# A nanobody against an Hsp20/alpha crystallin family protein

The surface this nanobody covers combines exposed strand backbone, a small hydrophobic patch and a loop rich in acidic residues. It belongs to an Hsp20/alpha crystallin family protein from unclassified Halobacteriales. All structures and binding effects described here are computed, and none has been measured.

Target sequence: MTDGGAEAVDVHEYDDEIRVVADVPGTSRDRIDVRCDGRAVAIRADRDGPPFVARVDLPAYVDDGSGELQFNNGVLEVTFDRDTDPANIGFH

Starting nanobody: EVQLVESGGGLVQPGGSLRLSCAASGFQLSLQNMAWFRQAPGKEREGVSGIKGSRGITYYADSVKGRFTISSDNAKNTVYLQMNSLRPEDTAVYYCARVRLRRGSFLDPAAADYWGKGTLVTVSS

Modelled complex:
Amino acid sequence: MTDGGAEAVDVHEYDDEIRVVADVPGTSRDRIDVRCDGRAVAIRADRDGPPFVARVDLPAYVDDGSGELQFNNGVLEVTFDRDTDPANIGFH
Amino acid sequence: EVQLVESGGGLVQPGGSLRLSCAASGFQLSLQNMAWFRQAPGKEREGVSGIKGSRGITYYADSVKGRFTISSDNAKNTVYLQMNSLRPEDTAVYYCARVRLRRGSFLDPAAADYWGKGTLVTVSS
């Protein structure tokens, strides 16, 4: 069941990536907007009826420019690389 | 399917300006590290400028710093490279690329996992 006021989102932590999984029935990939700031993910999807809206804090920092999004049979999966490299901070 | 399509190349005189565009499809630009690379005849492909994810943090090679500006329009899923004060040594095919930082640093060609076809920029009087 979803938590009160927010849609349920599962977060899976692996050695080299973090995977965010949400059930988002009644929409299509082109109507889904995912944003990441390196420590949190926000998902918004337009659909018939109320929009899907969710935000989840991640258990580790990620590279917010490494997002891979898949949407199949109403299931949204987004993966990000874990950000353990200081080079993300200072590359110029 | 991921596609990157560059446009805006052409012939320009030294001191002139060009604006390159890279239209992306098959992914949300706001979730990606993107970069411009260039390859002059007889030379290896080199990094020019990069832009990071939703935060829009930018990076530049020393040779273009102060002259080139990278930007993005996430609503149009397009990355731009504004090139000012062009010099003959800027002559090259310019490529848009998607970069994975676990594969290499931001301006390292080995870090790119998808490439556009390129657009030719010629700076000549």
């Amino acid at each position: 069941m979803t938590d009160g006021g927010a849609e349920a989102v599962d977060v899976h932590e692996y050695d080299d990536e973090i995977r965010v999984v949400a059930d988002v029935p009644g929409t299509s990939r082109d109507r889904i907007d995912v944003r990441c700031d390196g420590r949190a993910v926000a998902i918004r999807a337009d659909r018939d009826g109320p929009p899907f809206v969710a935000r989840v804090d991640l258990p580790a920092y990620v590279d917010d420019g490494s997002g891979e999004l898949q949407f199949n049979n109403g299931v949204l999966e987004v993966t990000f690389d874990r950000d353990t490299d200081p080079a993300n901070i200072g590359f110029h | 399917e991921v596609q990157l399509v560059e446009s805006g190349g052409g012939l320009v005189q030294p001191g002139g300006s060009l604006r390159l565009s890279c239209a992306a499809s098959g992914f949300q630009l706001s979730l990606q590290n993107m970069a411009w690379f260039r390859q002059a005849p007889g030379k290896e492909r080199e990094g020019v400028s990069g832009i990071k994810g939703s935060r829009g943090i930018t990076y530049y090679a020393d040779s273009v710093k102060g002259r080139f500006t990278i930007s993005s329009d996430n609503a149009k899923n397009t990355v731009y490279l504004q090139m000012n004060s062009l010099r003959p040594e800027d002559t090259a095919v310019y490529y848009c690329a998607r970069v994975r930082l676990r594969r290499g640093s931001f301006l390292d060609p080995a870090a790119a996992d998808y490439w556009g076809k390129g657009t030719l920029v010629t700076v000549s009087s």

Numbering runs sequentially along each chain rather than following an antibody scheme. Target residues are labelled as such, and all others belong to the binder. Each mutant is built on the running best and compared with it, beginning with the starting nanobody.

## The target's strand and neighbouring loop

We begin with p.Leu31Phe + p.Gln32Thr + p.Arg55His. In CDR1, Leu31 rests against target Val34 and Phe80, and Gln32 hydrogen-bonds to the backbone of target Gly67. In CDR2, Arg55 forms a salt bridge with target Asp64. If we introduce these edits, what we see is looser predicted binding. No reliable pose emerges, so crowding by phenylalanine and loss of charge are only possible explanations.

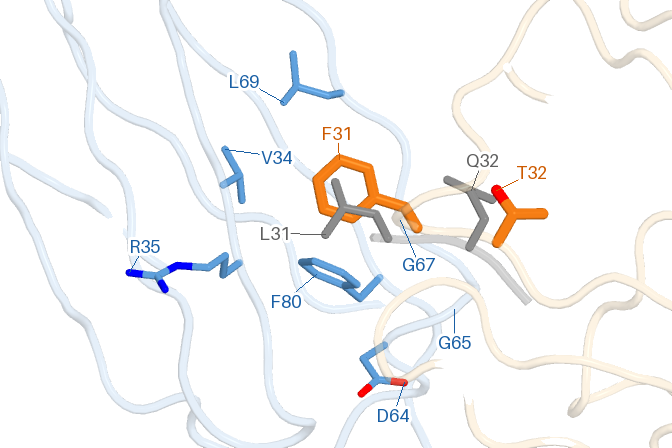
p.Leu31Phe and p.Gln32Thr near target Val34, Gly67 and Phe80, with old side chains gray, new ones orange and target residues blue. Throughout, dashed lines are the polar contacts of just the one model drawn; the text goes by what most predictions agree on, which may be fewer bonds.

Next comes p.Asn33Tyr + p.Phe106Leu. Asn33 hydrogen-bonds to target Asp63 and pairs backbones with target Gly65, while Phe106 has no steady partner. Predicted affinity after these edits stands far below that of the running best. The binder cannot be placed with confidence, perhaps because tyrosine is too bulky to lie so close to the loop.

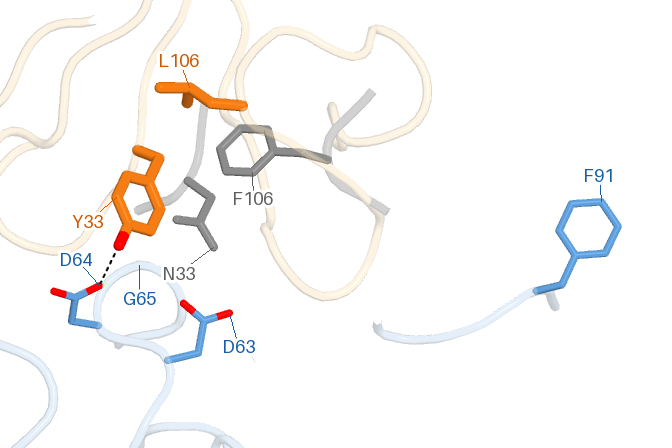
p.Asn33Tyr and p.Phe106Leu with target Asp63, Gly65 and Phe91.

Consider p.Gly53Thr + p.Ser54Gln + p.Ala111Ser. Gly53 grazes target Asp64 and Gly65, Ser54 hydrogen-bonds to the backbone of target Cys36, and Ala111 makes no lasting contact. This mutant, modelled in complex with the target, is seemingly a much stronger binder and becomes the running best. Gln54 keeps the hydrogen bond and also lies against target Arg35, while Thr53 and Ser111 have no steady partners. Glutamine's reach is a plausible cause, though it is not tested alone.

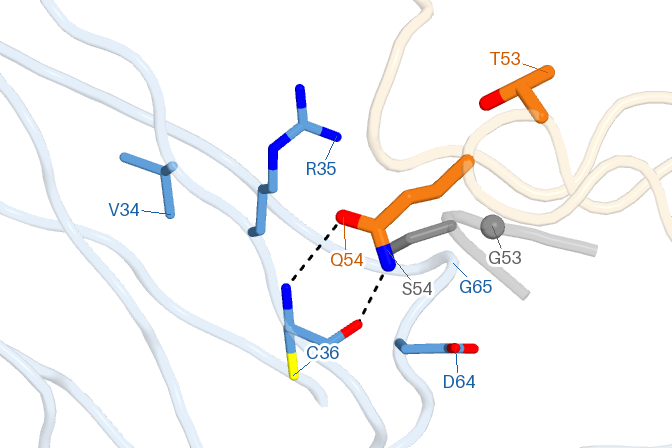
p.Ser54Gln and p.Gly53Thr beside target Arg35, Cys36 and Asp64.

In p.Gln28Lys + p.Leu31Pro, the old glutamine only brushes target Arg29 and Leu69, whereas the leucine pairs its backbone with target Ser66 and Gly67. With both edits, we see far looser predicted binding and no dependable pose. Proline has no amide hydrogen to donate, which could disrupt that pairing.

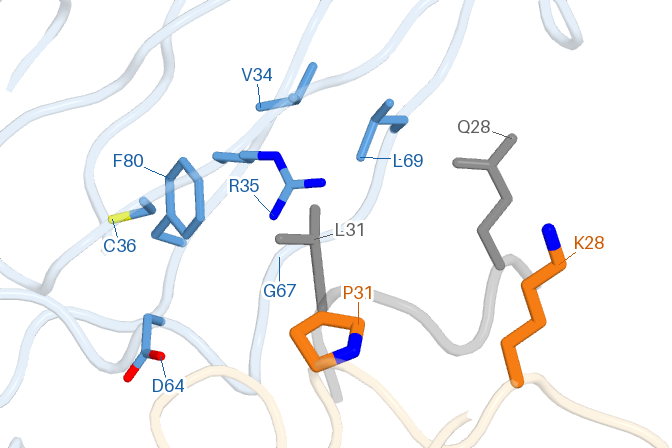
p.Leu31Pro and p.Gln28Lys near target Val34, Gly67 and Leu69.

## CDR1 and CDR3 around target Asp63

Now take p.Ser30Asp + p.Leu101Glu. Ser30 has no regular contact, and Leu101, in CDR3, leans on target Asp63. Computed affinity after these edits stands above that of the running best, so both are carried forward. Asp30 forms a salt bridge with target Arg29, Glu101 hydrogen-bonds through its backbone to target Asp63, and Gln54 gains a bond to the backbone of target Val34. The new bonds may outweigh the repulsion of Asp30 by target Asp33 and of Glu101 by target Asp63.

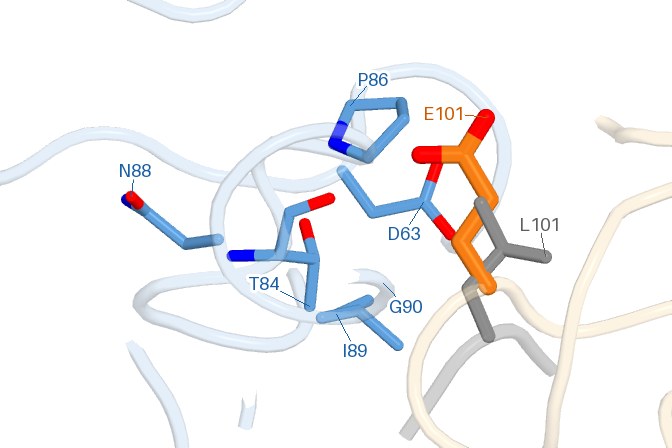
p.Leu101Glu among target Asp63, Thr84, Pro86 and Ile89.

The pair p.Gln32Ser + p.Glu101Leu replaces the residues bonded to target Gly67 and Asp63, respectively. The modelled mutant is seemingly a weaker binder. Ser32 merely skims target Gly65, and Leu101 touches target Asp63 without the backbone bond. Arg100 gains a salt bridge to target Asp81 but releases target Gly65. The lost hydrogen bonds probably cost more than is gained.

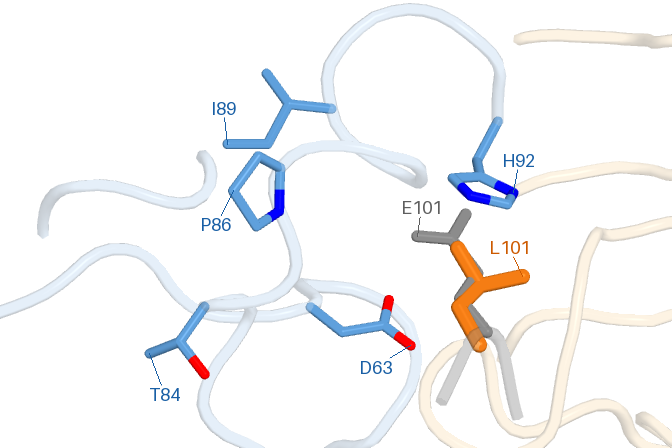
p.Glu101Leu beside target Asp63, Pro86 and Ile89.

With p.Leu31Thr + p.Val99Ile, we change a leucine nestled against target Val34, Gly67 and Phe80 and a valine that scarcely reaches target Gly65. If we introduce both, predicted binding is far looser, and the pose becomes uncertain. Threonine, shorter and more polar, may cover the hydrophobic patch poorly.

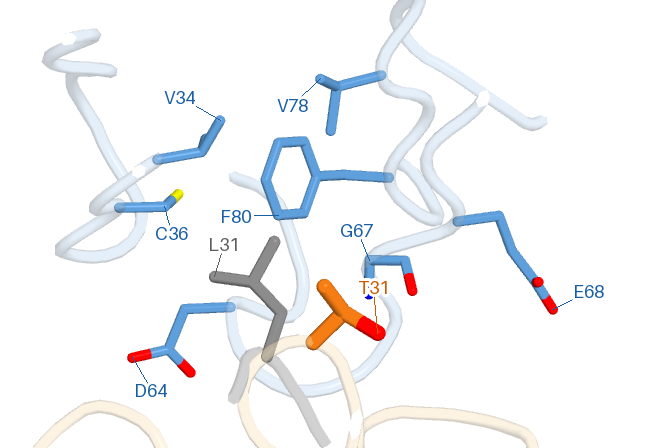
p.Leu31Thr, overlaid on the earlier design's pose, with target Val34, Gly67 and Phe80.

## CDR2 at the strand and CDR3 at the acidic rim

The mutant p.Asp30Val + p.Gln54Tyr + p.Glu101Ser alters residues that engage target Arg29, the backbone of target Val34 and Cys36, and target Asp63, in that order. Its expected affinity stands far below that of the running best. Val30 has no stable contact, and Tyr54 lies on target Arg35 and Cys36 without hydrogen-bonding. Ser101 keeps the backbone bond to target Asp63 and adds another, so the losses at 30 and 54 are the likelier causes.

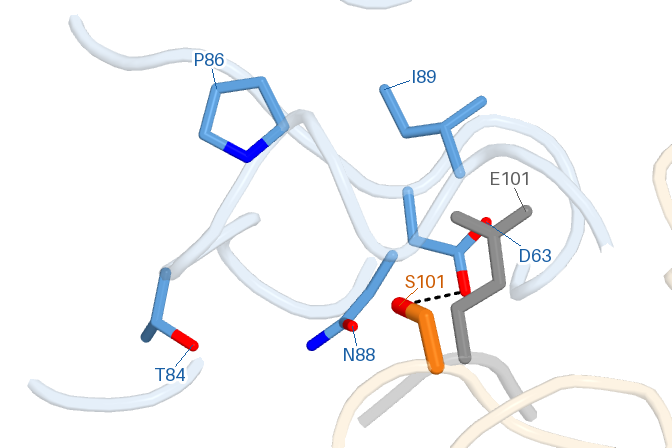
p.Glu101Ser near target Asp63, Thr84 and Asn88.

We turn to p.Gln54Pro + p.Arg55His + p.Glu101Pro. Gln54 holds the target strand, Arg55 bonds to the backbone of target Asp37 as well as bridging to target Asp64, and Glu101 meets target Asp63. In the model, this is seemingly a much weaker binder. Pro54 touches target Asp64 instead of the strand, His55 offers that aspartate only a hydrogen bond, and Pro101 bonds through its backbone to target Asn88. These look like poor substitutes for the original polar contacts.

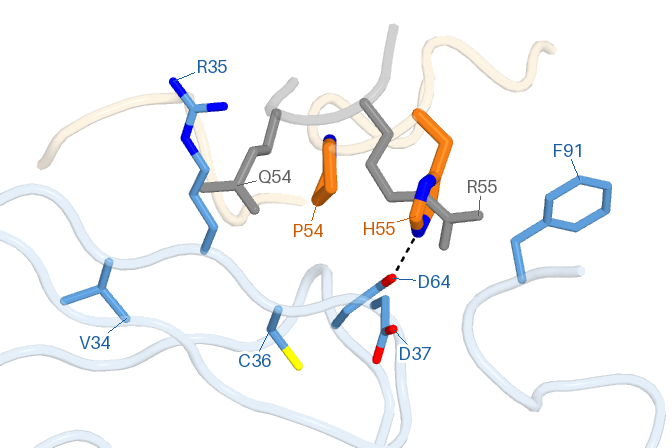
p.Arg55His and p.Gln54Pro with target Cys36, Asp37 and Asp64.

In p.Arg55Lys + p.Arg102Gln, the old arginines form salt bridges with target Asp64 and Asp81, respectively. Introducing both edits gives far looser predicted binding. Lys55 finds no lasting partner, Gln102 bonds to the backbone of target Arg82 instead, and Gln54 lets go of target Val34. Charge alone seems insufficient at 55, where arginine's broad guanidinium group may matter.

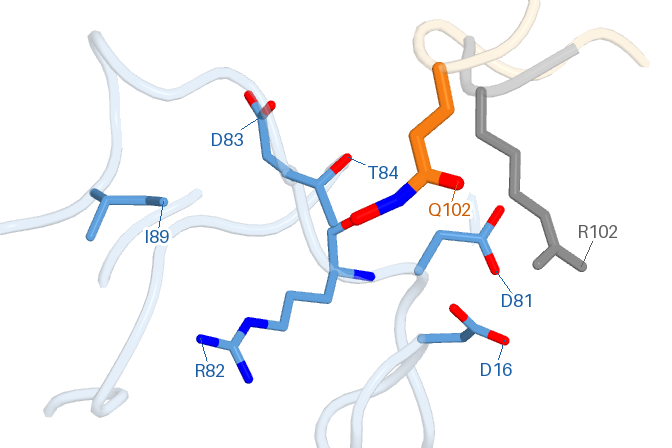
p.Arg102Gln near target Asp16, Asp81 and Arg82.

Next is p.Asp30Val + p.Arg100Tyr + p.Glu101Asp. Asp30 pairs with target Arg29 and Glu101 with target Asp63, while Arg100 bonds to target Gly65, rests on target Ser66 and bridges to target Glu68. Predicted affinity falls far below that of the running best, with no trustworthy pose. Removing the charges behind the salt bridges at 30 and 100 could explain this.

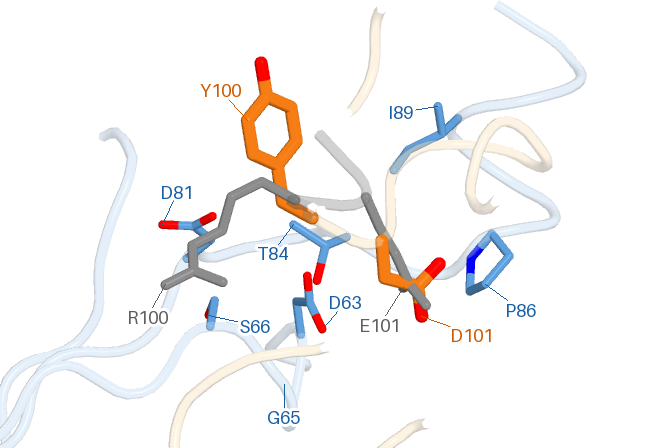
p.Glu101Asp and p.Arg100Tyr, overlaid on the earlier design's pose, near target Asp63, Gly65 and Ser66.

The pair p.Gln54Ser + p.Glu101Leu restores the starting residues at positions bonded to the target strand and target Asp63. Modelled with the target, it is seemingly a weaker binder. Ser54 only grazes its neighbours, whereas Leu101 this time retains the backbone bond. That suggests a role for glutamine's length, although the acid at 101 may also contribute.

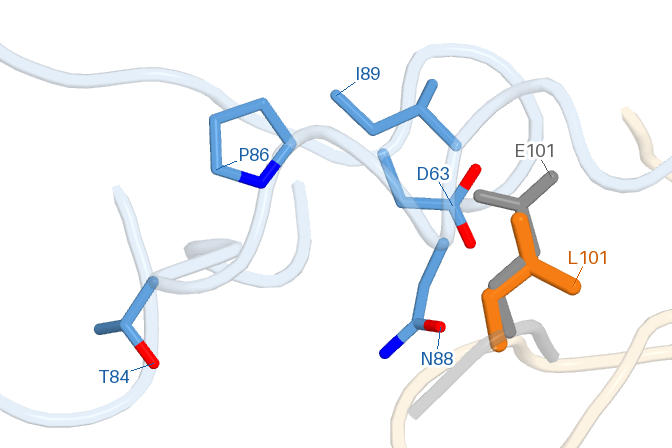
p.Glu101Leu with target Asp63, Thr84 and Pro86.

## The hydrophobic patch and the charges around it

Consider p.Leu31Phe + p.Asn33Met + p.Arg100Leu. The old residues all grip the target loop from Asp63 to Glu68, and Leu31 also contacts target Phe80. If we introduce these edits, we see far looser predicted binding and no settled pose. The nonpolar side chains at 33 and 100 cannot reproduce the polar bonds, a likely handicap.

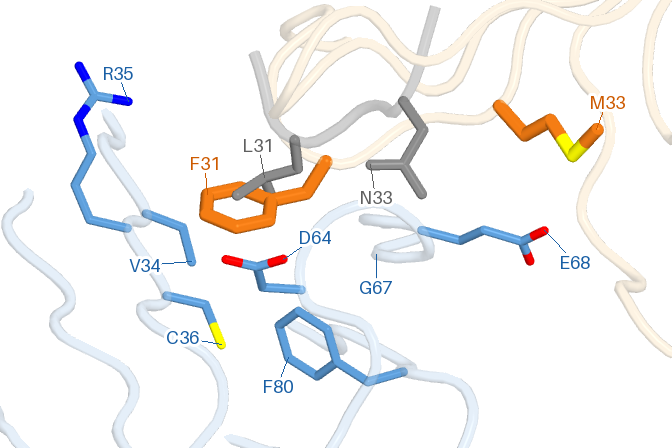
p.Leu31Phe and p.Asn33Met near target Val34, Gly67 and Phe80.

The mutant p.Leu31His + p.Arg55Tyr + p.Arg100His replaces the leucine on the hydrophobic patch and the arginines paired with target Asp64 and Glu68. Computed affinity stands far below that of the running best, and the binder's placement is unclear. These mostly neutral rings probably suit the acids less well, and histidine brings polarity to the patch.

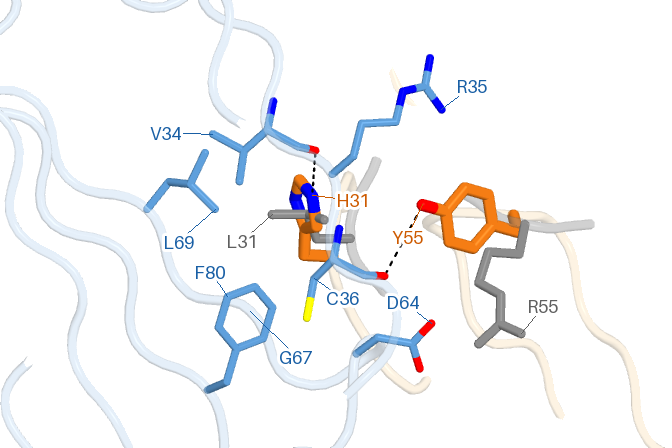
p.Leu31His and p.Arg55Tyr with target Val34, Asp64 and Phe80.

In p.Arg55Asn + p.Arg98Asn, the old side chains bridge to target Asp64 and Glu68, respectively. The modelled mutant is seemingly a far weaker binder and has no convincing pose. Asparagine is short and neutral, so both salt bridges are presumably lost.

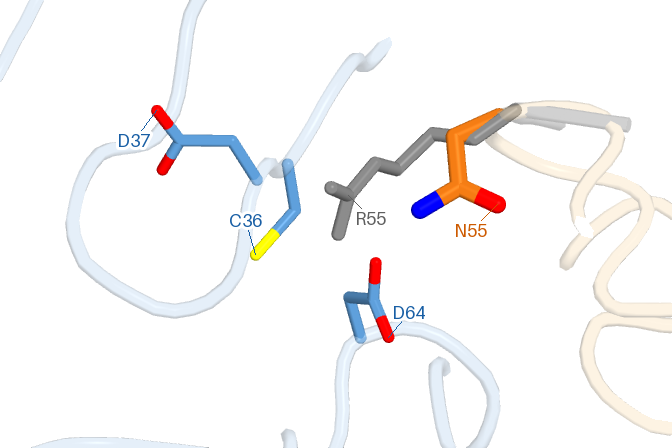
p.Arg55Asn, overlaid on the earlier design's pose, beside target Cys36, Asp37 and Asp64.

Now take p.Gln54Tyr + p.Arg55His, where the old residues bond to the backbone of target Val34, Cys36 and Asp37, and Arg55 bridges to target Asp64. With these edits, predicted binding is much looser. Tyr54 rests on target Cys36 and Asp37, and His55 only hydrogen-bonds to target Asp64. Surface contact apparently cannot replace the backbone bonds and salt bridge.

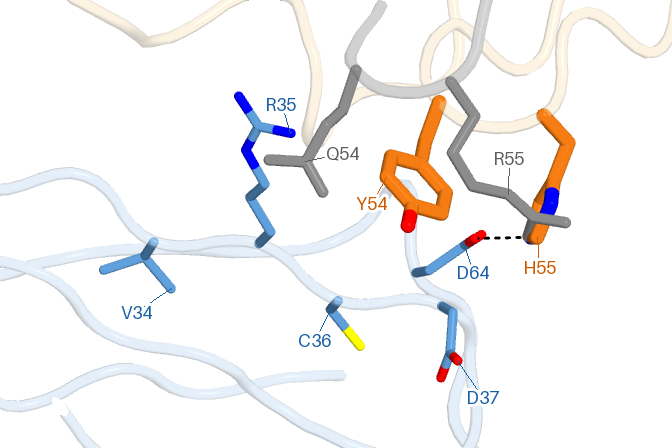
p.Gln54Tyr and p.Arg55His along target Val34 to Asp37, with target Asp64.

The edits p.Leu31Phe + p.Gln54Leu + p.Glu101Arg alter the contacts with target Phe80, the strand and target Asp63. Expected affinity stands far below that of the running best, and no pose is well supported. Arginine might seem to suit the nearby acid, but any benefit could be masked by bulk at 31 and the missing amide at 54.

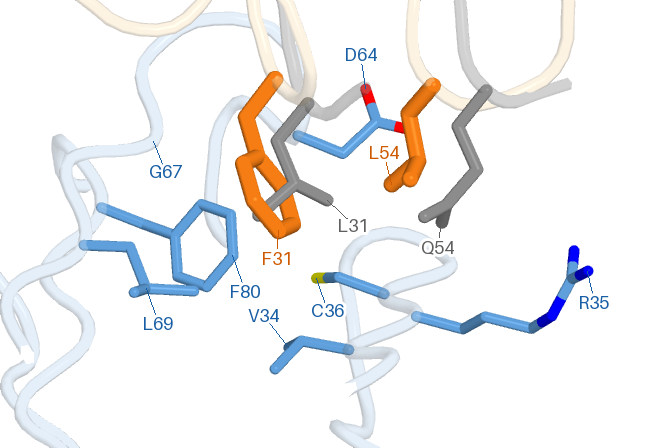
p.Leu31Phe and p.Gln54Leu near target Val34, Cys36 and Phe80.

In p.Asn33Gln + p.Arg55Tyr, the asparagine holds target Asp63 and Gly65, and the arginine holds target Asp37 and Asp64. This mutant, modelled in complex, is seemingly a weaker binder. Gln33 preserves the contacts of asparagine, but Tyr55 just brushes target Arg35 and Cys36. The pose shifts, and Lys52 loses its salt bridges to target Asp63 and Asp64, while Arg100 gains one to target Asp81. A loosened CDR2 is the likely cause.

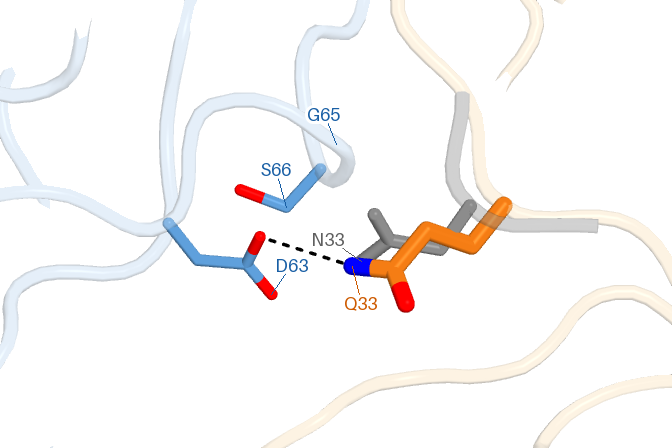
p.Asn33Gln beside target Asp63, Gly65 and Ser66.

With p.Leu31Pro + p.Lys52Ser + p.Glu101Arg, we change the leucine paired with the target loop, the lysine bridging target Asp63 and Asp64, and the glutamate beside target Asp63. If we introduce all three, we see far looser predicted binding, without a credible pose. Disrupted backbone pairing and lost salt bridges could each contribute, so the effect of Arg101 remains unknown.

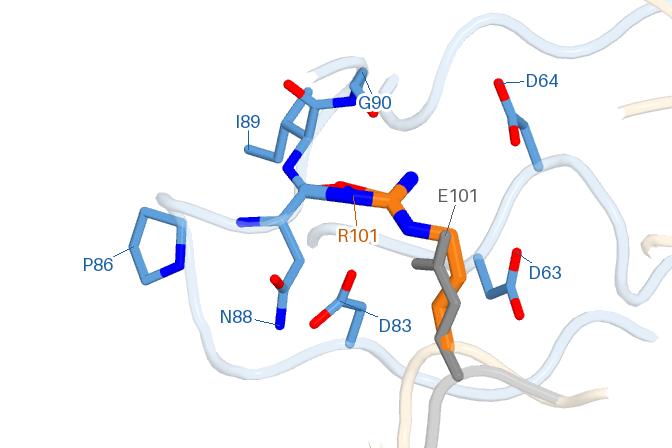
p.Glu101Arg among target Asp63, Asp83 and Asn88.

## The whole interface

The best design overall carries p.Ser30Asp + p.Gly53Thr + p.Ser54Gln + p.Leu101Glu + p.Ala111Ser. It is predicted to bind far better than the starting nanobody, though its interface is modelled with only moderate confidence.

Final nanobody: EVQLVESGGGLVQPGGSLRLSCAASGFQLDLQNMAWFRQAPGKEREGVSGIKTQRGITYYADSVKGRFTISSDNAKNTVYLQMNSLRPEDTAVYYCARVRERRGSFLDPASADYWGKGTLVTVSS

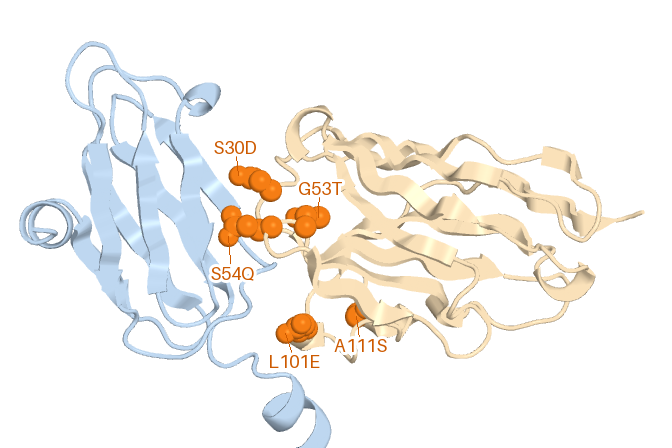
The final complex, with the target pale blue, the binder pale orange and side chains that differ from the start as orange spheres.

Every mutant combines edits, so preferences at single positions are inferences. In CDR1, the predictions favor leucine at 31, covering target Val34 and Phe80 while pairing backbones with the loop. They also favor amides at 32 and 33, bonding to target Gly67 and Asp63, and an acid at 30 facing target Arg29.

In CDR2, they favor glutamine at 54, which is long and polar enough to bond to the strand backbone. Around it and across CDR3, the target's acids call for long, positive side chains: Lys52 for target Asp63 and Asp64, Arg55 for target Asp64, Arg98 and Arg100 for target Glu68, and Arg102 for target Asp81. Glutamate at 101 belongs to the favored combination despite the neighbouring acid, but the contacts do not fully explain why.

The predictions argue against rings, proline or threonine at 31, bulky or nonpolar replacements at 33, giving up the amide at 54, and exchanging the interface arginines, even for lysine at 55.